Reshaping a minibinder against a TPR protein

The starting design is a 67-residue minibinder with three helices, and it has no reliably modelled position on its target, a TPR region domain-containing protein from Ecdysozoa. The structures and binding effects described here all come from computation, not from experiment.

Target sequence: MEERHGRRTKSVDALKKCEHNADVLLAVAKLFWTERKIRKAREWFQRTVKIDPDFGDAWAFFYKFELLHGSQEEQDLVKKKCLQAEPRHGELWQQVSKDVENWRKRTDEILIELAEKLEIPR

Starting design: QSEEEEEEEEERMRRMFRYLMRELRREHGSMSPQQEEAIARLLPLIFAGWDDDEDEEELAALLAALQ

This is the structural model for those sequences.
Amino acid sequence: MEERHGRRTKSVDALKKCEHNADVLLAVAKLFWTERKIRKAREWFQRTVKIDPDFGDAWAFFYKFELLHGSQEEQDLVKKKCLQAEPRHGELWQQVSKDVENWRKRTDEILIELAEKLEIPR
Amino acid sequence: QSEEEEEEEEERMRRMFRYLMRELRREHGSMSPQQEEAIARLLPLIFAGWDDDEDEEELAALLAALQ
Repeated sequence: MEERHGRRTKSVDALKKCEHNADVLLAVAKLFWTERKIRKAREWFQRTVKIDPDFGDAWAFFYKFELLHGSQEEQDLVKKKCLQAEPRHGELWQQVSKDVENWRKRTDEILIELAEKLEIPR
Repeated sequence: QSEEEEEEEEERMRRMFRYLMRELRREHGSMSPQQEEAIARLLPLIFAGWDDDEDEEELAALLAALQ
């Protein structure tokens, strides 16, 4: 028990560095979304998925954002880019993608299901 | 620029800082003073927009400091 409080492996730290940066970027995109700054929010969602295209949670929030605020073209573009990226990581993404009832779901099915479940920030 | 406009901007920045800290604490737990300072330095870049490579390098440095 005590060993876990002060110790982290190097491989875990390296993975968290990459994911941690994208988590910050995603939080910023959500912040602009809550401030009703639609163009800024879109820019930050785009930056987030560009820096970490493997971050499924970011793709799902971005897709939900465009479903609510974007044109059909913007919605289709996010979905197309997400399919090309084939993300594998993210707590929420993995809850859907690794659920036994969702055995072998395709990327677009995961994206749509997760985006439906997500709550709009604040 | 009047004093009222500066106060509104400061209040917006404080509100944005509180939101980011809440979201990051929800996802990552407690944050060190260095991480909090890095986020505070990040806010002006976020508010001003992101247009060139120099801003990208500063963002990368601040994000690394959150490690």

Each round makes one or more replacements in the binder and compares the result with the running best, which at first is the starting design.

Round 1. Q35R changes a glutamine in helix 2, which has no dependable contacts while the binder's placement is unsettled. Predicted affinity increases, and Q35R enters the running best. The arginine forms a hydrogen bond with the target's N21 and a salt bridge with its D23. A long, positive side chain that engages both probably helps locate the binder.

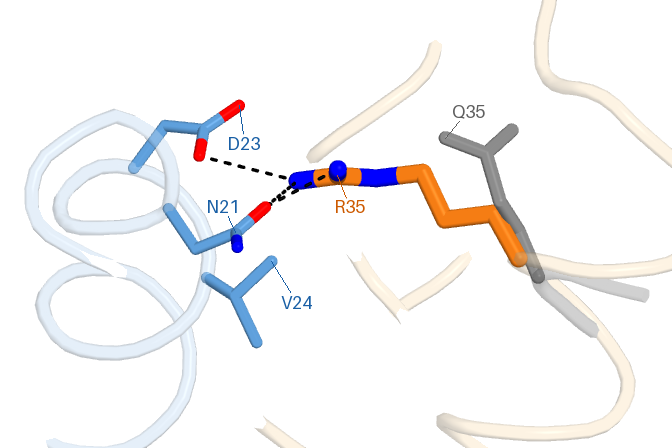
Q35R by the target's N21, D23 and V24, with the old binder laid onto the new pose; the old side chain is gray, the new one orange and target residues blue. Each close-up shows one of several predicted models, with close polar atoms joined by dashes; a bond that most other predictions lack is treated as absent in the text.

Round 2. H28Y replaces a helix 1 histidine that rests against the target's D23 and hydrogen-bonds to it. Predicted affinity decreases, so the histidine stays. The variant cannot be placed with confidence, suggesting that this version of the binder relies on the histidine's hold on D23.

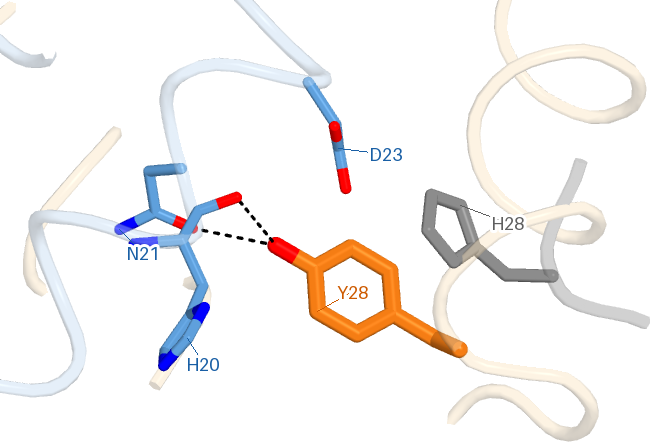
H28Y with the target's H20, N21 and D23.

Round 3. L59F swaps a helix 3 leucine that has no consistent contact with the target. Predicted affinity is essentially unchanged, and the running best keeps its leucine. The binder shifts position, but the phenylalanine finds no lasting partner either.

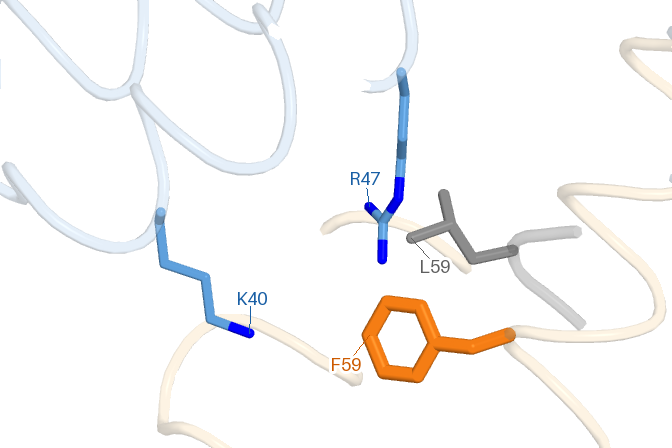
L59F with the target's K40 and R47, the old binder laid onto the new pose.

Round 4. W50M+E57A+L59F changes a loop tryptophan and two helix 3 residues, none in regular contact with the target. Predicted affinity increases, and all three are carried forward. The binder repositions, with M50 against the target's W44 and F59 against its L25 and W44, while A57 finds no stable partner. Binder E56 gains a salt bridge to target R47, and binder L63 meets target N21 through packing and a backbone hydrogen bond. Covering a hydrophobic patch plausibly helps, but L59F alone made no real difference, so the credit belongs to the combination.

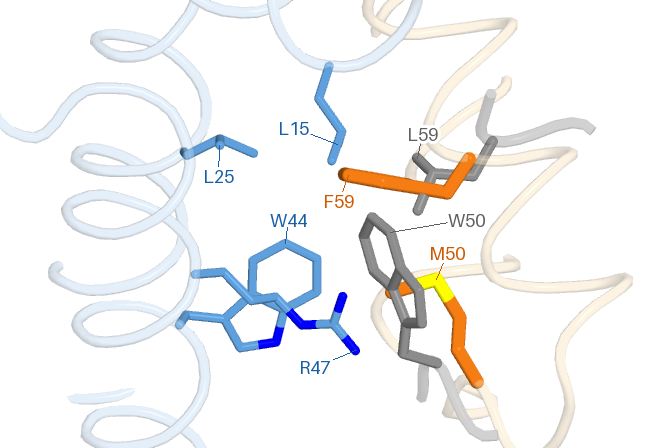
W50M and L59F with the target's L15, L25, W44 and R47.

Round 5. R35K replaces the arginine that bonds with the target's N21 and D23. Predicted affinity decreases sharply, and the change is dropped. Lysine holds neither partner, and binder L66 also leaves target N21. Positive charge alone seems insufficient to keep these contacts, though their loss may not explain the whole decline.

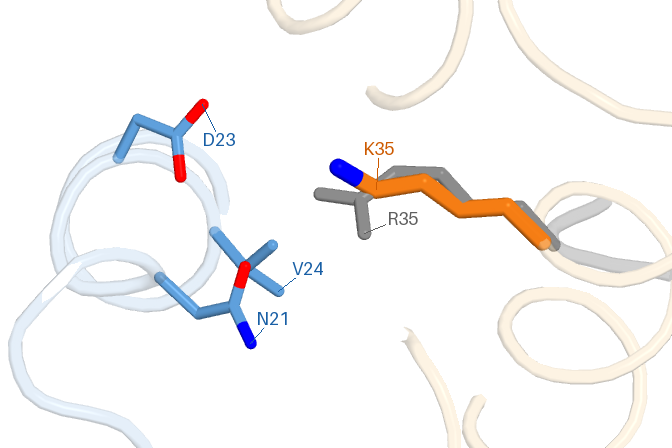
R35K with the target's N21, D23 and V24.

Round 6. E23Y changes a helix 1 glutamate that lies against the target's A27 and K30 and forms a salt bridge with K30. The result is a large decrease in predicted affinity, so E23 remains. The binder moves, and the tyrosine lands against target D23. Binder R12 and M16 gain contacts with target E35 and V28, respectively, but binder Y19 loses target K30 and T34, and binder L20 loses target A27. The charge pair probably helps keep helix 1 aligned.

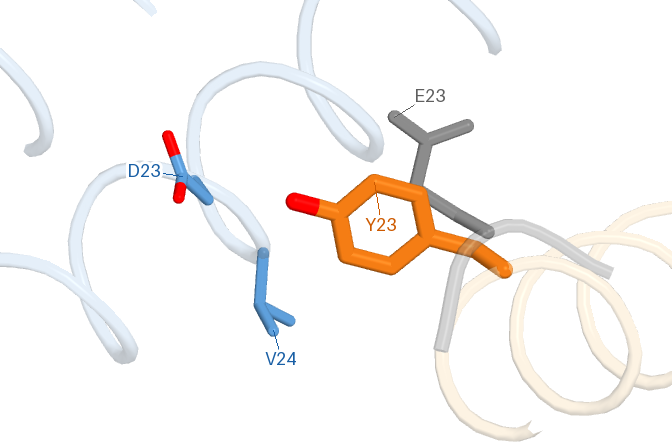
E23Y with the target's D23 and V24, the old binder laid onto the new pose.

Round 7. E56Y replaces the helix 3 glutamate paired with the target's R47. Predicted affinity decreases steeply, and the running best stands. The model no longer settles on a trustworthy arrangement. A neutral ring cannot supply the salt bridge, which may be an important anchor for helix 3.

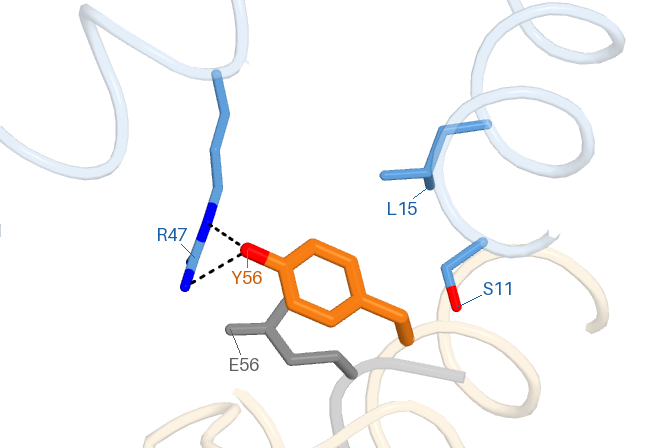
E56Y with the target's S11, L15 and R47.

Round 8. E27K reverses the charge of a helix 1 glutamate close to the target's similarly negative D23. Predicted affinity decreases, and the glutamate is retained. The lysine touches target D23 and forms a salt bridge with target D57, but binder R35 loses target N21 and D23, and binder L63 loses target C18. Relieving a local repulsion apparently costs more valuable contacts, perhaps because the lysine competes with R35.

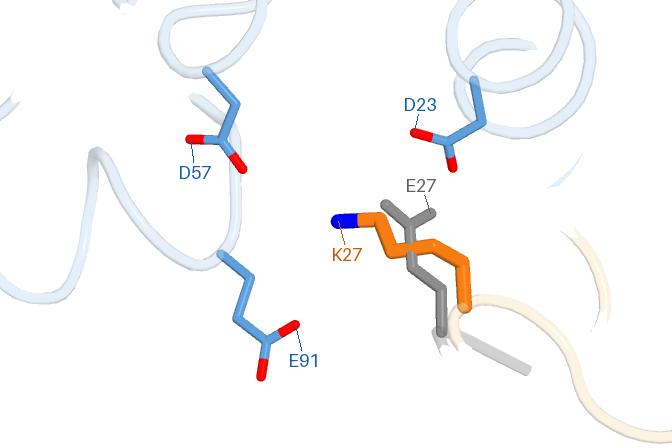
E27K with the target's D23, D57 and E91.

Round 9. F59W enlarges the ring that sits against the target's L25 and W44. With this replacement predicted affinity decreases, so F59 stays. In a shifted pose, tryptophan touches target W44 and R47 but not L25, and binder M50 reaches target F32. Binder E23, R35 and E56 lose their links to target A27, N21 and R47, respectively. The bigger ring probably fits only by displacing the binder.

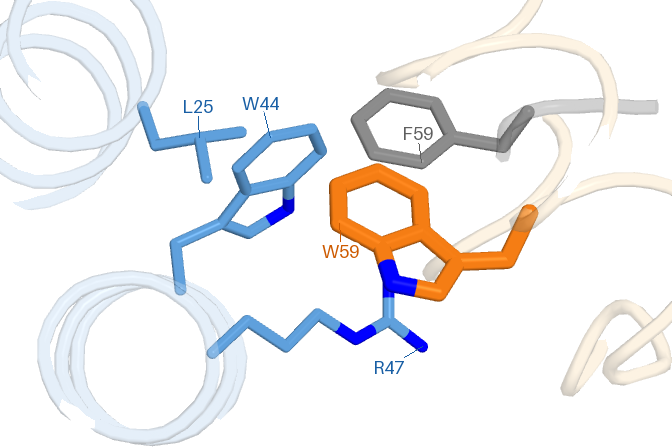
F59W with the target's L25, W44 and R47, the old binder laid onto the new pose.

Round 10. I46L alters a helix 2 isoleucine nestled against the target's V28, F32 and W44. Predicted affinity decreases greatly, and the replacement is discarded. Leucine keeps those neighbors and adds a backbone hydrogen bond to target K40, so local contacts do not explain the result. Farther away, binder R35 loses target N21 and D23, and binder L24 loses D23. The different branching may subtly change how the helices sit.

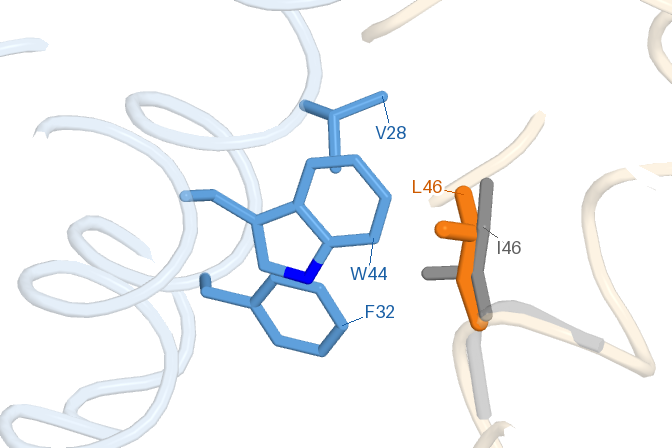
I46L with the target's V28, F32 and W44.

Round 11. R22G+M50Q+A64W changes an arginine hydrogen-bonded to the backbone of target R122, the methionine against target W44, and an alanine that grazes target A14, K17, C18 and H20. There is a steep decrease in predicted affinity, and none is kept. G22 and W64 have no lasting target contacts, while Q50 only brushes target R39 and K40. The binder shifts, gaining contacts with target H20 and K40, but its R35 loses both partners and its D52 approaches the like-charged target E43. Glycine in a helix, lost hydrophobic packing and added bulk could each contribute.

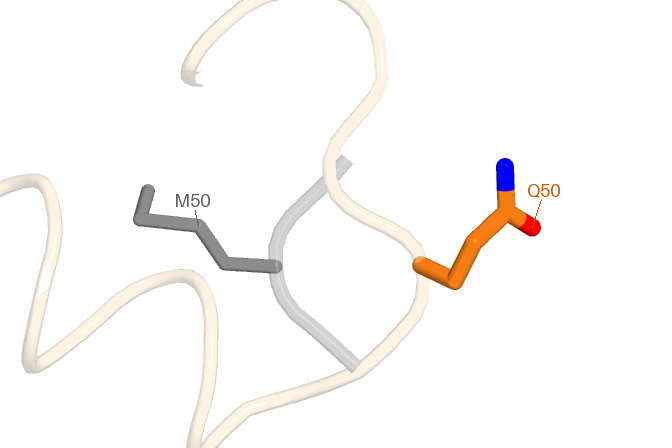
M50Q, with the old binder laid onto the new pose and no target residue close enough to draw.

Round 12. F47I replaces a helix 2 phenylalanine that makes a backbone hydrogen bond with the target's K40. Predicted affinity holds about steady, and the running best keeps F47. Isoleucine only skims K40. Binder R35 trades its hydrogen bond to target N21 for one to the backbone of target H20, and binder L63 loses target C18. The ring at 47 appears to add little.

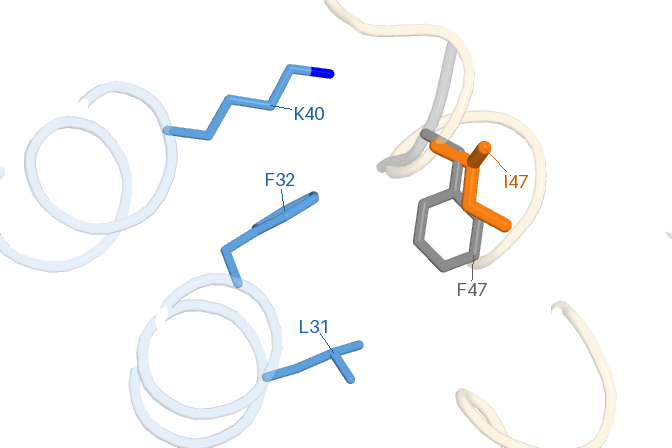
F47I with the target's L31, F32 and K40.

Round 13. L63K changes a helix 3 leucine that fits among the target's C18, N21, V24 and L25 and makes a backbone hydrogen bond with N21. Predicted affinity decreases by a wide margin, so L63 remains. No reliable placement emerges for the variant. Burying a charge in this largely nonpolar spot is probably too costly.

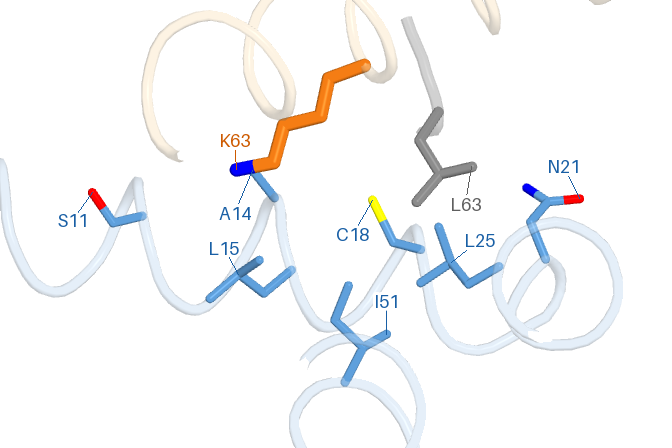
L63K with target residues including C18, N21 and L25, the variant laid onto the earlier design's pose.

Round 14. R12K+R35H+F47S replaces an arginine near the target's positive K37, the arginine bonded to target N21 and D23, and the phenylalanine with a backbone bond to target K40. Predicted affinity barely moves, and the set is not adopted. K12 and H35 have no persistent partners, and S47 just brushes K40. Binder I39 gains target V24, while binder L63 and L66 lose target C18 and N21, respectively. Less repulsion at K37 might offset the losses, but the effects cannot be separated. Evidently R35 is not indispensable in every setting.

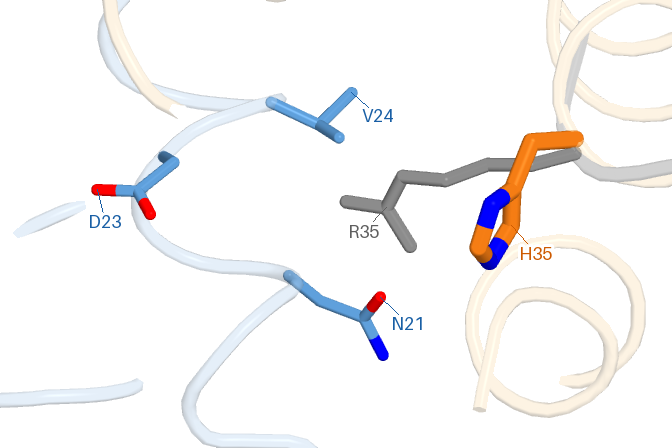
R35H with the target's N21, D23 and V24.

Round 15. A64E replaces the helix 3 alanine that lightly touches the target's A14, K17, C18 and H20. Predicted affinity decreases, leaving A64 in place. Glutamate makes no steady contact, even with target K17 nearby. Binder E27 gains a salt bridge to target K30, but binder L66 loses target N21. A longer, charged side chain may disturb the end of helix 3.

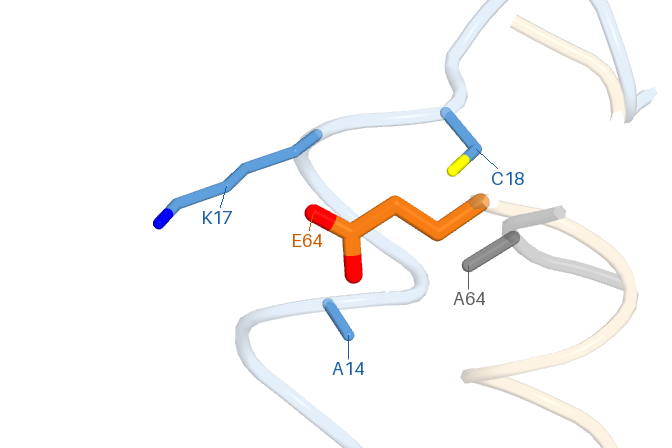
A64E with the target's A14, K17 and C18.

Round 16. A64Y puts a ring in place of the same alanine, beside the target's A14, K17, C18 and H20. Here predicted affinity decreases, and alanine is kept. Tyrosine lies against target K17 and binder Q67 reaches target H20, but binder L63 loses target C18, L25 and its hydrogen bond to N21. Together with the glutamate result, this suggests that a small residue lets the neighboring leucine seat properly.

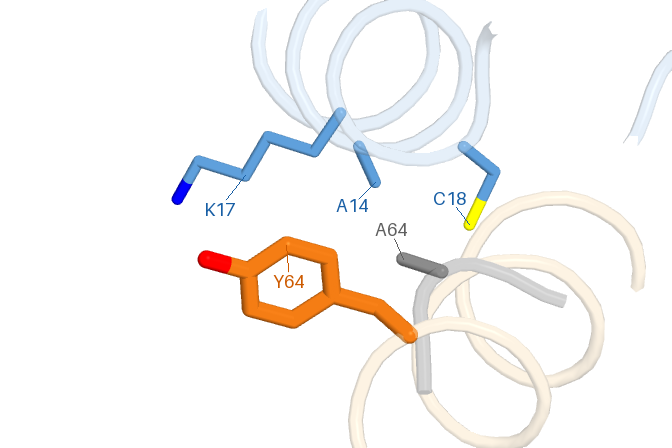
A64Y with the target's A14, K17 and C18.

Round 17. L43F swaps a helix 2 leucine with no regular target contact. Predicted affinity increases, and L43F joins the running best. The ring only grazes target L31, while binder L20, L24 and L63 lose contact with target L31, D23 and V24, respectively. These contacts do not explain the gain; better packing within the binder is one possibility.

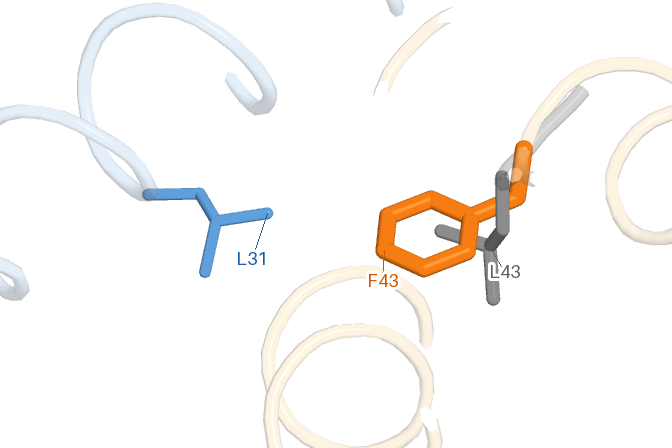
L43F with the target's L31.

Round 18. H28Y, now tried on the updated binder, replaces the histidine that touches and hydrogen-bonds to the target's D23. Predicted affinity stays about level, so H28 is retained. Tyrosine rests against D23 without the hydrogen bond, and the binder shifts. Its I39 gains target V24, its Y19 loses target T34, and its E23 loses target A27 and K30. The contrast with round 2 suggests that the interface now depends less on this histidine.

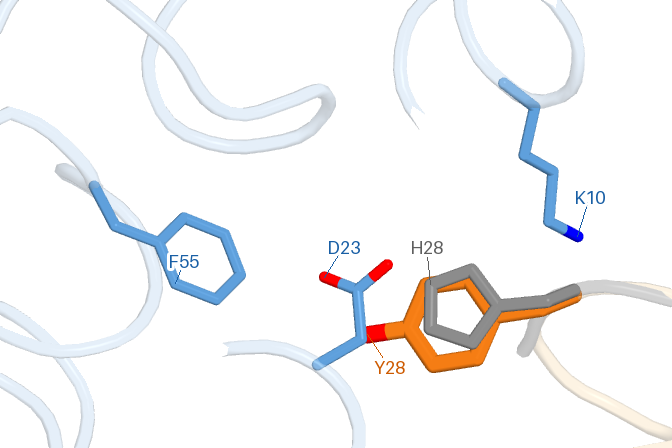
H28Y with the target's K10, D23 and F55, the old binder laid onto the new pose.

The best design overall carries Q35R+L43F+W50M+E57A+L59F. It shows a large increase in predicted affinity over the start, and its interface is modelled with confidence.

Final design: QSEEEEEEEEERMRRMFRYLMRELRREHGSMSPQREEAIARLFPLIFAGMDDDEDEAEFAALLAALQ

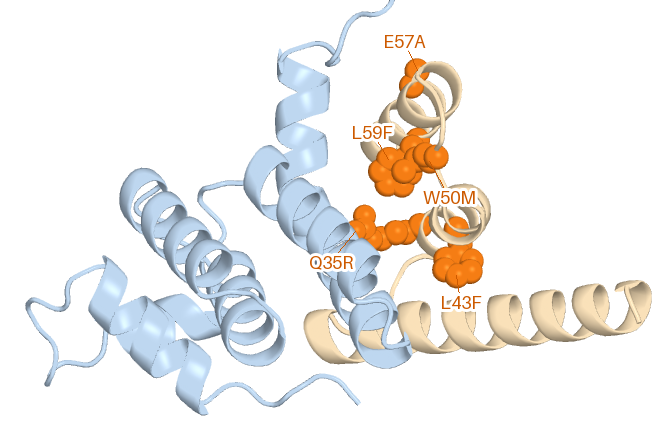
The final complex, with the target pale blue, the binder pale orange and side chains that differ from the start as orange spheres.

For this target, the predictions favor a closely fitted hydrophobic center. Binder I46, M50 and F59 gather around the target's W44, with I46 also covering V28 and F32, and F59 covering L25. Binder L63 sits among target C18, N21 and L25, apparently helped by a small alanine at 64. Along helix 1, binder M16, Y19, L20 and L24 cover the target's surface from V24 to E35. Phenylalanine is favored at binder position 43, although it hardly meets the target.

Around that center, the predictions favor complementary charges: binder E23 with target K30, binder E56 with target R47, and binder R35 with target D23 and N21. Binder R15 also pairs with target E35, though it was never varied, and binder H28 adds a hydrogen bond to target D23. The changes to avoid, by these predictions, are tyrosine at binder position 23 or 56, lysine at 27, 35 or 63, larger side chains at 59 or 64, and even leucine for isoleucine at 46. A new contact is of little use when it displaces those already holding the binder in place.